Side-chain changes in a minibinder against an Arabidopsis lipid transfer protein

A surface rich in proline and other nonpolar residues offers a binder few charges to pair with, and many of its hydrogen-bonding groups belong to the backbone of loops. This was the problem posed by a site on non-specific lipid transfer protein GPI-anchored 33 from Arabidopsis thaliana. Binding was never measured; all structures and outcomes described here were computed predictions.

Target sequence: QSMPPMPKFNPVCALADLPNIVQLCYFNLDLTPSEECCNDLKSSSTIQVNCLCDNFIAHPSNGNISQARYDLVNSACGVADKFACKGG

Starting binder, 84 residues: MATKEEIKEKLELDRAALSHMQDWASMTRNGIKSEKRKIEENKGKDDEYVKFVKERLKGAKSVLKFLNEQIERYKQIIKWLESQ

Structure prediction before any mutation:
């Protein structure tokens, strides 16, 4: 019996602790991110950023996170360069 | 052909990932219940707040759908690995 299709959300990303970043920073619709949100973004690992980009920003339907919301929060926290999704 | 040690390592990793996603899904379900309660309690009293909560609820439902799909795929892979 052949192996089932590989899941797109790989184990590295499942274990990357994305819930706090997604919930605290991008799901709430406040125009100004909280200090806690910004601190979490500043301390985020490259793995967390890549997982967020690949699974939620490239696929907005997975979390209802628009590019505009993503850019607004990242700019307000001073992490726009760090959180730029690859492709550029 | 994967070795028995490679299968064991992947099982451990996939089981951990599944457990984390199940925990995330459980928290998301609880959050959805809380958001629905906020909507009912504030409907007709603070329409702007209800609008924001409805948008958050949409996001939570999207995340839960994504998680349930991944959880199902992980269960299938784990079952296959256990049969090897």
């Amino acid at each position: 019996q052949s192996m089932p299709p590989m899941p797109k959300f790989n184990p590295v990303c499942a274990l990357a602790d994305l819930p706090n970043i997604v919930q605290l920073c991008y799901f709430n619709l406040d125009l100004t991110p909280s200090e806690e949100c910004c601190n979490d973004l500043k301390s985020s690992s490259t793995i967390q950023v890549n997982c967020l980009c690949d699974n939620f920003i490239a696929h907005p339907s997975n979390g209802n996170i628009s590019q505009a919301r993503y850019d607004l929060v990242n700019s307000a926290c001073g992490v726009a360069d760090k959180f730029a999704c690859k492709g550029g | 052909m994967a070795t028995k040690e490679e299968i064991k390592e992947k099982l451990e990793l996939d089981r951990a990932a599944l457990s984390h996603m199940q925990d995330w899904a459980s928290m998301t379900r609880n959050g959805i219940k809380s958001e629905k309660r906020k909507i009912e309690e504030n409907k007709g009293k603070d329409d702007e707040y209800v609008k924001f909560v409805k948008e958050r609820l949409k996001g939570a439902k999207s995340v839960l759908k994504f998680l349930n799909e991944q959880i199902e795929r992980y269960k299938q892979i784990i079952k296959w690995l256990e049969s090897q």

The binder met the target with two helices. Each mutant was made from, and compared with, the best design so far, termed the incumbent.

Mutant 1. After E55H and I77V, the modelled interface was plausibly less stable. On binder helix 2, His55 lay against target Leu29 as the glutamate had. Ile77 had touched target Pro4, Met6 and Pro7, whereas valine, one carbon smaller, no longer reached Met6. Thinner nonpolar packing may explain the decline, although neither change was tested alone. The starting design remained the incumbent.

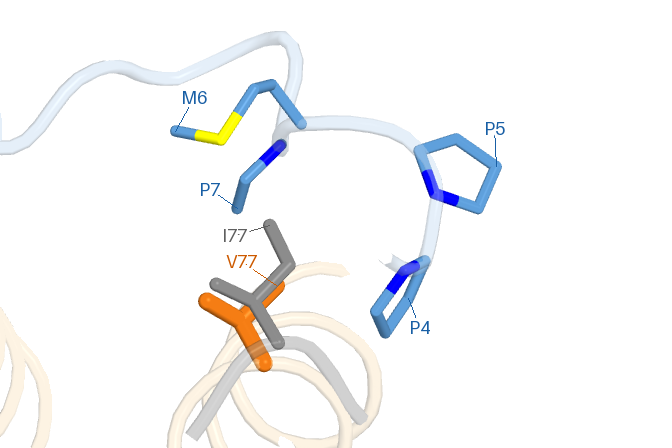
I77V beside target Pro4, Met6 and Pro7, with the old side chain in gray, the new one in orange and target residues in blue. Only one of the repeated predictions is pictured each time, with dashes for its possible hydrogen bonds; only those that persist from model to model count as bonds in the text.

Mutant 2. L13M with H20V was a large predicted setback. On helix 1 of the incumbent, Leu13 rested on target Pro11 and His20 on target Leu15. The mutant could not be placed reliably on the target, so no new contacts were available to explain the result. Both changes were discarded.

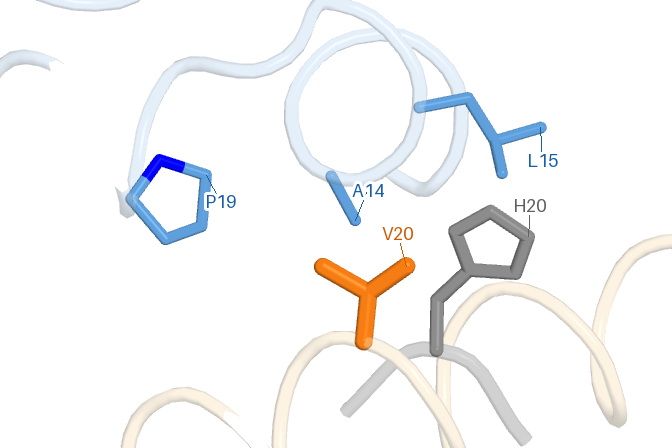
H20V with target Ala14, Leu15 and Pro19.

Mutant 3. For M21I with E35I, predicted affinity was far higher than the incumbent's. Ile21 kept the methionine's contacts with target Phe9 and Ala14, using a less flexible side chain. Farther along helix 1, Glu35 had lacked a steady partner, but Ile35 packed against target Leu29. Binder Lys38 and Tyr49 also engaged that leucine, while Phe52 and Glu55 left it. Either firmer packing at position 21 or better nonpolar cover for the leucine could account for the gain. Both changes were carried forward.

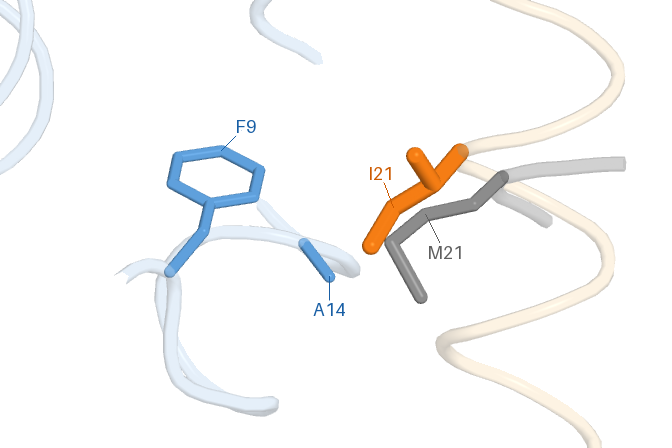
M21I with target Phe9 and Ala14.

Mutant 4. With H20I, S62N and Y74M, the binder ranked far below the incumbent in predicted binding. Met74 still touched target Pro7 and Pro11 but lacked the tyrosine's hydrogen bond to the backbone of target Phe9. Asn62 lay against target Gly63, without the serine's bond to the Asn64 backbone. Ile20 kept target Leu15 and added Ala14. The lost hydrogen bonds were a possible cause, and the incumbent was retained.

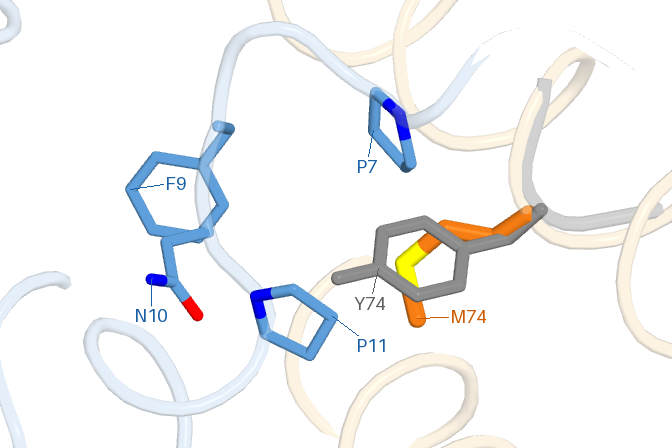
Y74M with target Pro7, Phe9, Asn10 and Pro11.

Mutant 5. Following W24Y, S62Q and V63N, the interface was predicted to be far less stable. Binder Trp24 had spanned target Phe9, Leu18, Pro19, Val22 and Phe56; the smaller tyrosine reached only Pro19, Val22 and Gln23. Asn63 put a polar amide where valine had met target Phe27 and Phe56, and Gln62 merely grazed the neighbouring target loop. Poorer coverage of the hydrophobic patch probably contributed. None of the changes was kept.

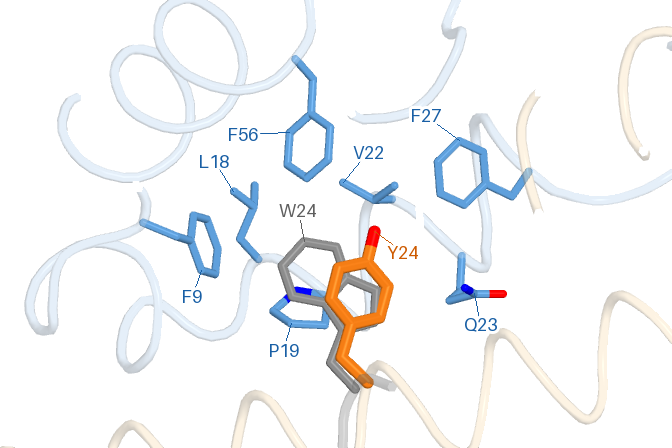
W24Y among target Phe9, Leu18, Pro19, Val22, Gln23 and Phe56.

Mutant 6. D14Y, G31T and I77L amounted to a slight predicted improvement. Binder Asp14 had only brushed target Pro11, whereas the tyrosine ring packed against both Pro11 and Met6. Thr31 supplied a hydrogen bond to target Gln23 where glycine had made no steady contact. Leu77 exchanged target Pro4 for Met3 while holding Met6 and Pro7. Each change suited its surroundings chemically, but their contributions were not separated. All three entered the incumbent.

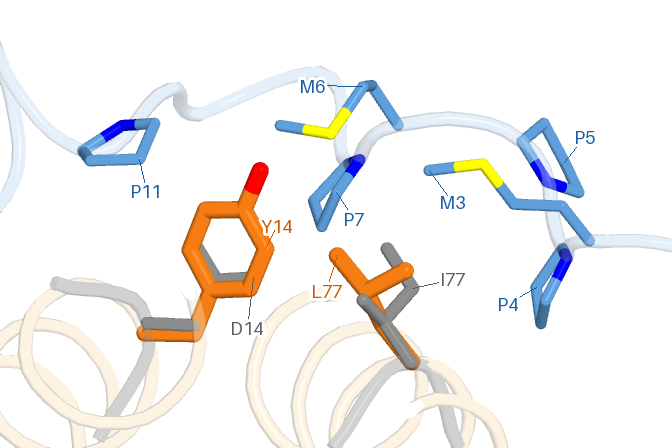
I77L and D14Y with target Met3, Pro4, Met6, Pro7 and Pro11.

Mutant 7. The mutant bearing G59I and Q76K had a computed affinity similar to the incumbent's. Ile59 packed against target Phe27, which glycine had scarcely reached, and Lys76 remained as marginal to target Pro4 as glutamine had been. Losses elsewhere, including the contact of binder Ile35 with target Leu29, may have offset the added packing. The incumbent stayed.

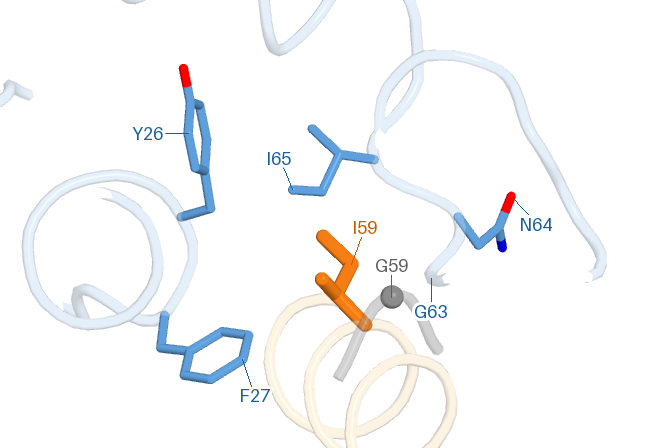
G59I with target Tyr26, Phe27, Gly63, Asn64 and Ile65.

Mutant 8. With A60P, R73E and Q76K, the design was expected to rank slightly above the incumbent as a binder. The changed helix 2 residues kept their target partners: Pro60 lay on Phe27, Glu73 lay on Pro7, and Lys76 skimmed Pro4. These contacts did not explain the gain, which came despite proline's usual cost within a helix. All three changes were carried forward.

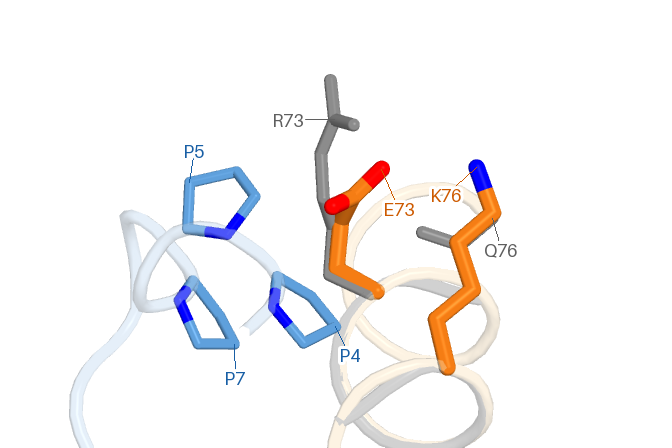
R73E and Q76K with target Pro4, Pro5 and Pro7.

Mutant 9. After G59E, F66I and W80N, the modelled complex was plausibly much less stable, and no dependable binding arrangement emerged. In the incumbent, Phe66 contacted target Phe9, Phe56 and Asn62, while Trp80 lay along target Gln1 to Pro4. Removing these aromatic surfaces, or placing a charge near target Phe27, could have been responsible. The mutant was set aside.

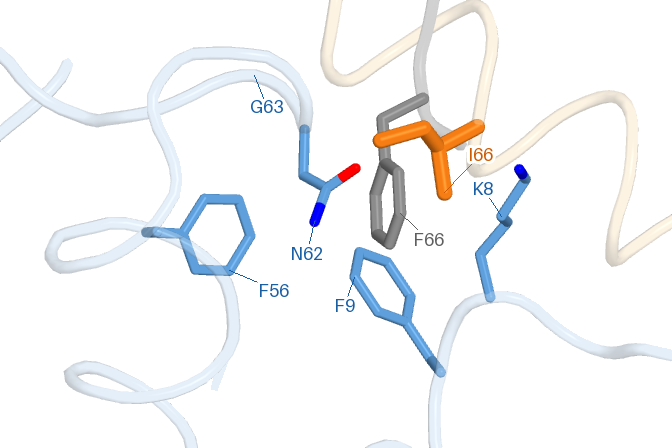
F66I with target Lys8, Phe9, Phe56 and Asn62.

Mutant 10. A16K with H20F was neutral in the prediction. Lys16 packed against target Leu15, which alanine had hardly touched. Phe20 gave up the histidine's contact with that leucine for target Ala14, Asp17 and Pro19. Packing appeared to be redistributed without net benefit, and neither change was adopted.

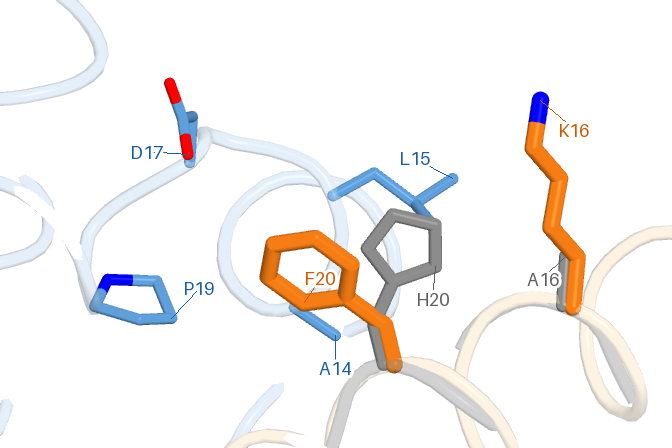
H20F and A16K with target Ala14, Leu15, Asp17 and Pro19.

Mutant 11. For H20G, E73N and W80Y, predicted affinity was about level with the incumbent's. Gly20 lost the contact with target Leu15, and Asn73 stayed on target Pro7. Tyr80 covered target Gln1 to Pro4 without the tryptophan's backbone hydrogen bonds. This suggested that aromatic packing sufficed at binder position 80 and that the His20 side chain was dispensable. The incumbent was unchanged.

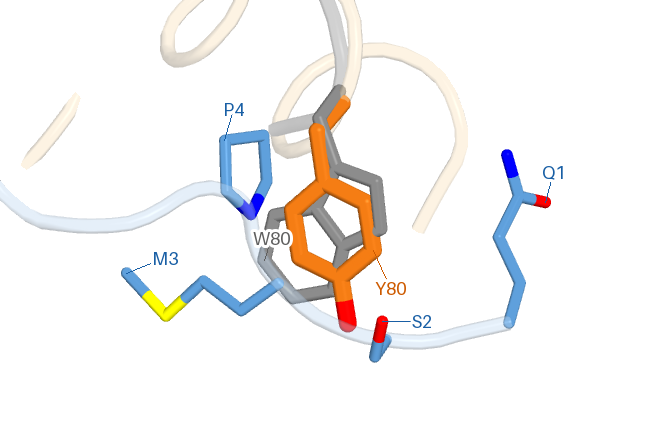
W80Y with target Gln1, Ser2, Met3 and Pro4.

Mutant 12. With S62G and K76V, the binder was predicted to rank alongside the incumbent. Gly62 lost the serine's hydrogen bond to the backbone of target Asn64, while Val76 made fuller contact with target Pro4 than lysine had. Either the effects cancelled or that bond mattered little, in which case its loss would not explain mutants 4 and 5. Neither change was retained.

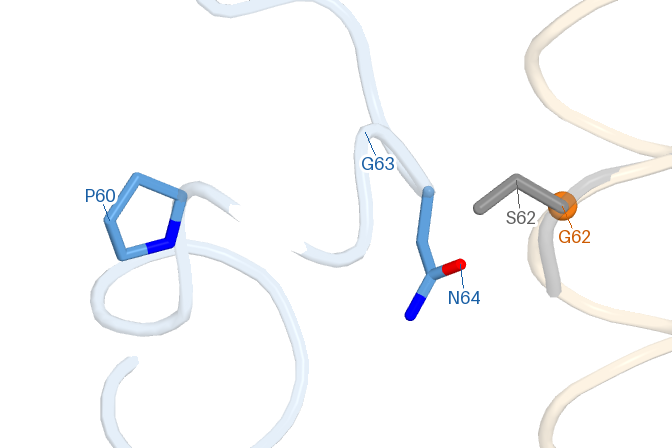
S62G with target Pro60, Gly63 and Asn64.

Mutant 13. T28Y, F66H and L77S together gave a large computed setback. His66 kept target Asn62 but lost Phe9 and Phe56, and Ser77 gave up the leucine's packing against target Met3, Met6 and Pro7. Tyr28 replaced the threonine's bond to target Gln23 with backbone bonds to Pro19 and Gln23. Smaller, more polar residues at binder positions 66 and 77 probably suited their nonpolar partners poorly, though the bulk of Tyr28 may also have mattered. The incumbent stood.

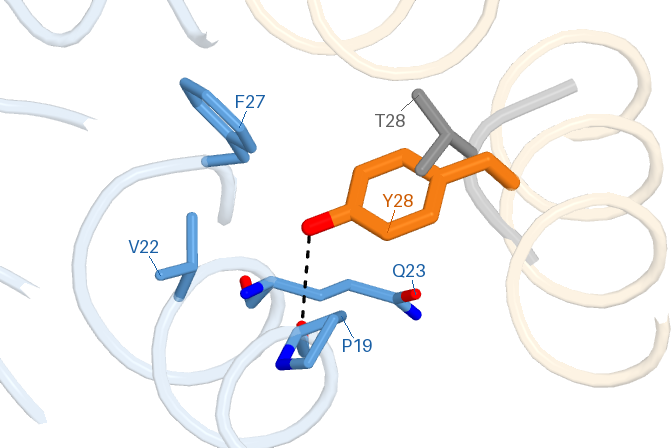
T28Y with target Pro19, Val22, Gln23 and Phe27.

Mutant 14. After T28I, V63L and Y74F, the predicted interface was less stable. Ile28 touched target Phe27 instead of bonding to Gln23. Phe74 kept target Pro7 and Pro11 but lost both its packing and its backbone hydrogen bond at Phe9. Leu63 had the same partners as valine. The missing hydroxyl groups offered a likely explanation, consistent at position 74 with mutant 4. The changes were dropped.

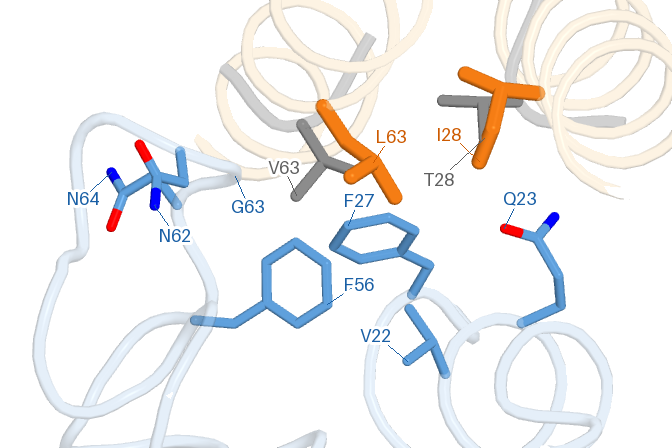
V63L and T28I with target Gln23, Phe27, Phe56 and Gly63.

Mutant 15. For G59T, V63Y and K76F, expected affinity was far lower than the incumbent's. Thr59 gained contacts with target Phe27, Asn64 and Ile65, and Phe76 settled on target Pro4. Tyr63 kept the valine's contacts with target Phe27 and Phe56 and extended to Val22, while binder Trp24 lost Val22 and Phe56. The larger ring may have crowded the tryptophan out of part of its site. This mutant was not carried forward.

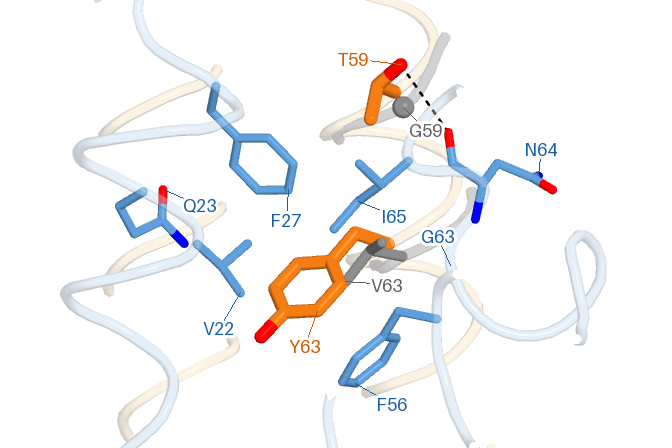
V63Y and G59T with target Val22, Phe27, Phe56, Asn64 and Ile65.

The best design overall was mutant 8, which was predicted to bind far better than the start, with a confidently modelled interface. It carried D14Y, M21I, G31T, E35I, A60P, R73E, Q76K and I77L.

Final sequence: MATKEEIKEKLELYRAALSHIQDWASMTRNTIKSIKRKIEENKGKDDEYVKFVKERLKGPKSVLKFLNEQIEEYKKLIKWLESQ

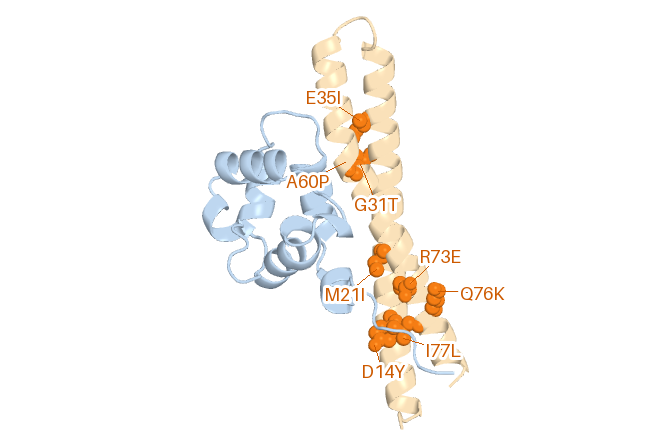
The final complex, with the target in pale blue, the binder in pale orange and side chains that differ from the start as orange spheres.

Taken together, the predictions favored a closely fitted hydrophobic centre, with binder Ile21, Trp24, Val63 and Phe66 covering the patch around target Phe9, Phe27 and Phe56. The largest gain came with isoleucine at both 21 and 35, the latter facing target Leu29. The target's proline-rich N-terminal segment was best matched by binder Tyr14, leucine or isoleucine at 77, and an aromatic ring at 80. Hydroxyl groups were favored at binder Tyr74, for the backbone of target Phe9, and at Thr28 and Thr31, for target Gln23. Binder positions 20, 62, 73 and 76 accepted some substitutions with little net effect.

Because changes always came in groups, these preferences for individual positions remained inferences. The predictions disfavored designs that shrank binder Trp24, Phe66 or the aliphatic residue at 77, removed the hydroxyl at 74, replaced Thr28 with a bulkier residue, or put a larger or polar side chain at 63.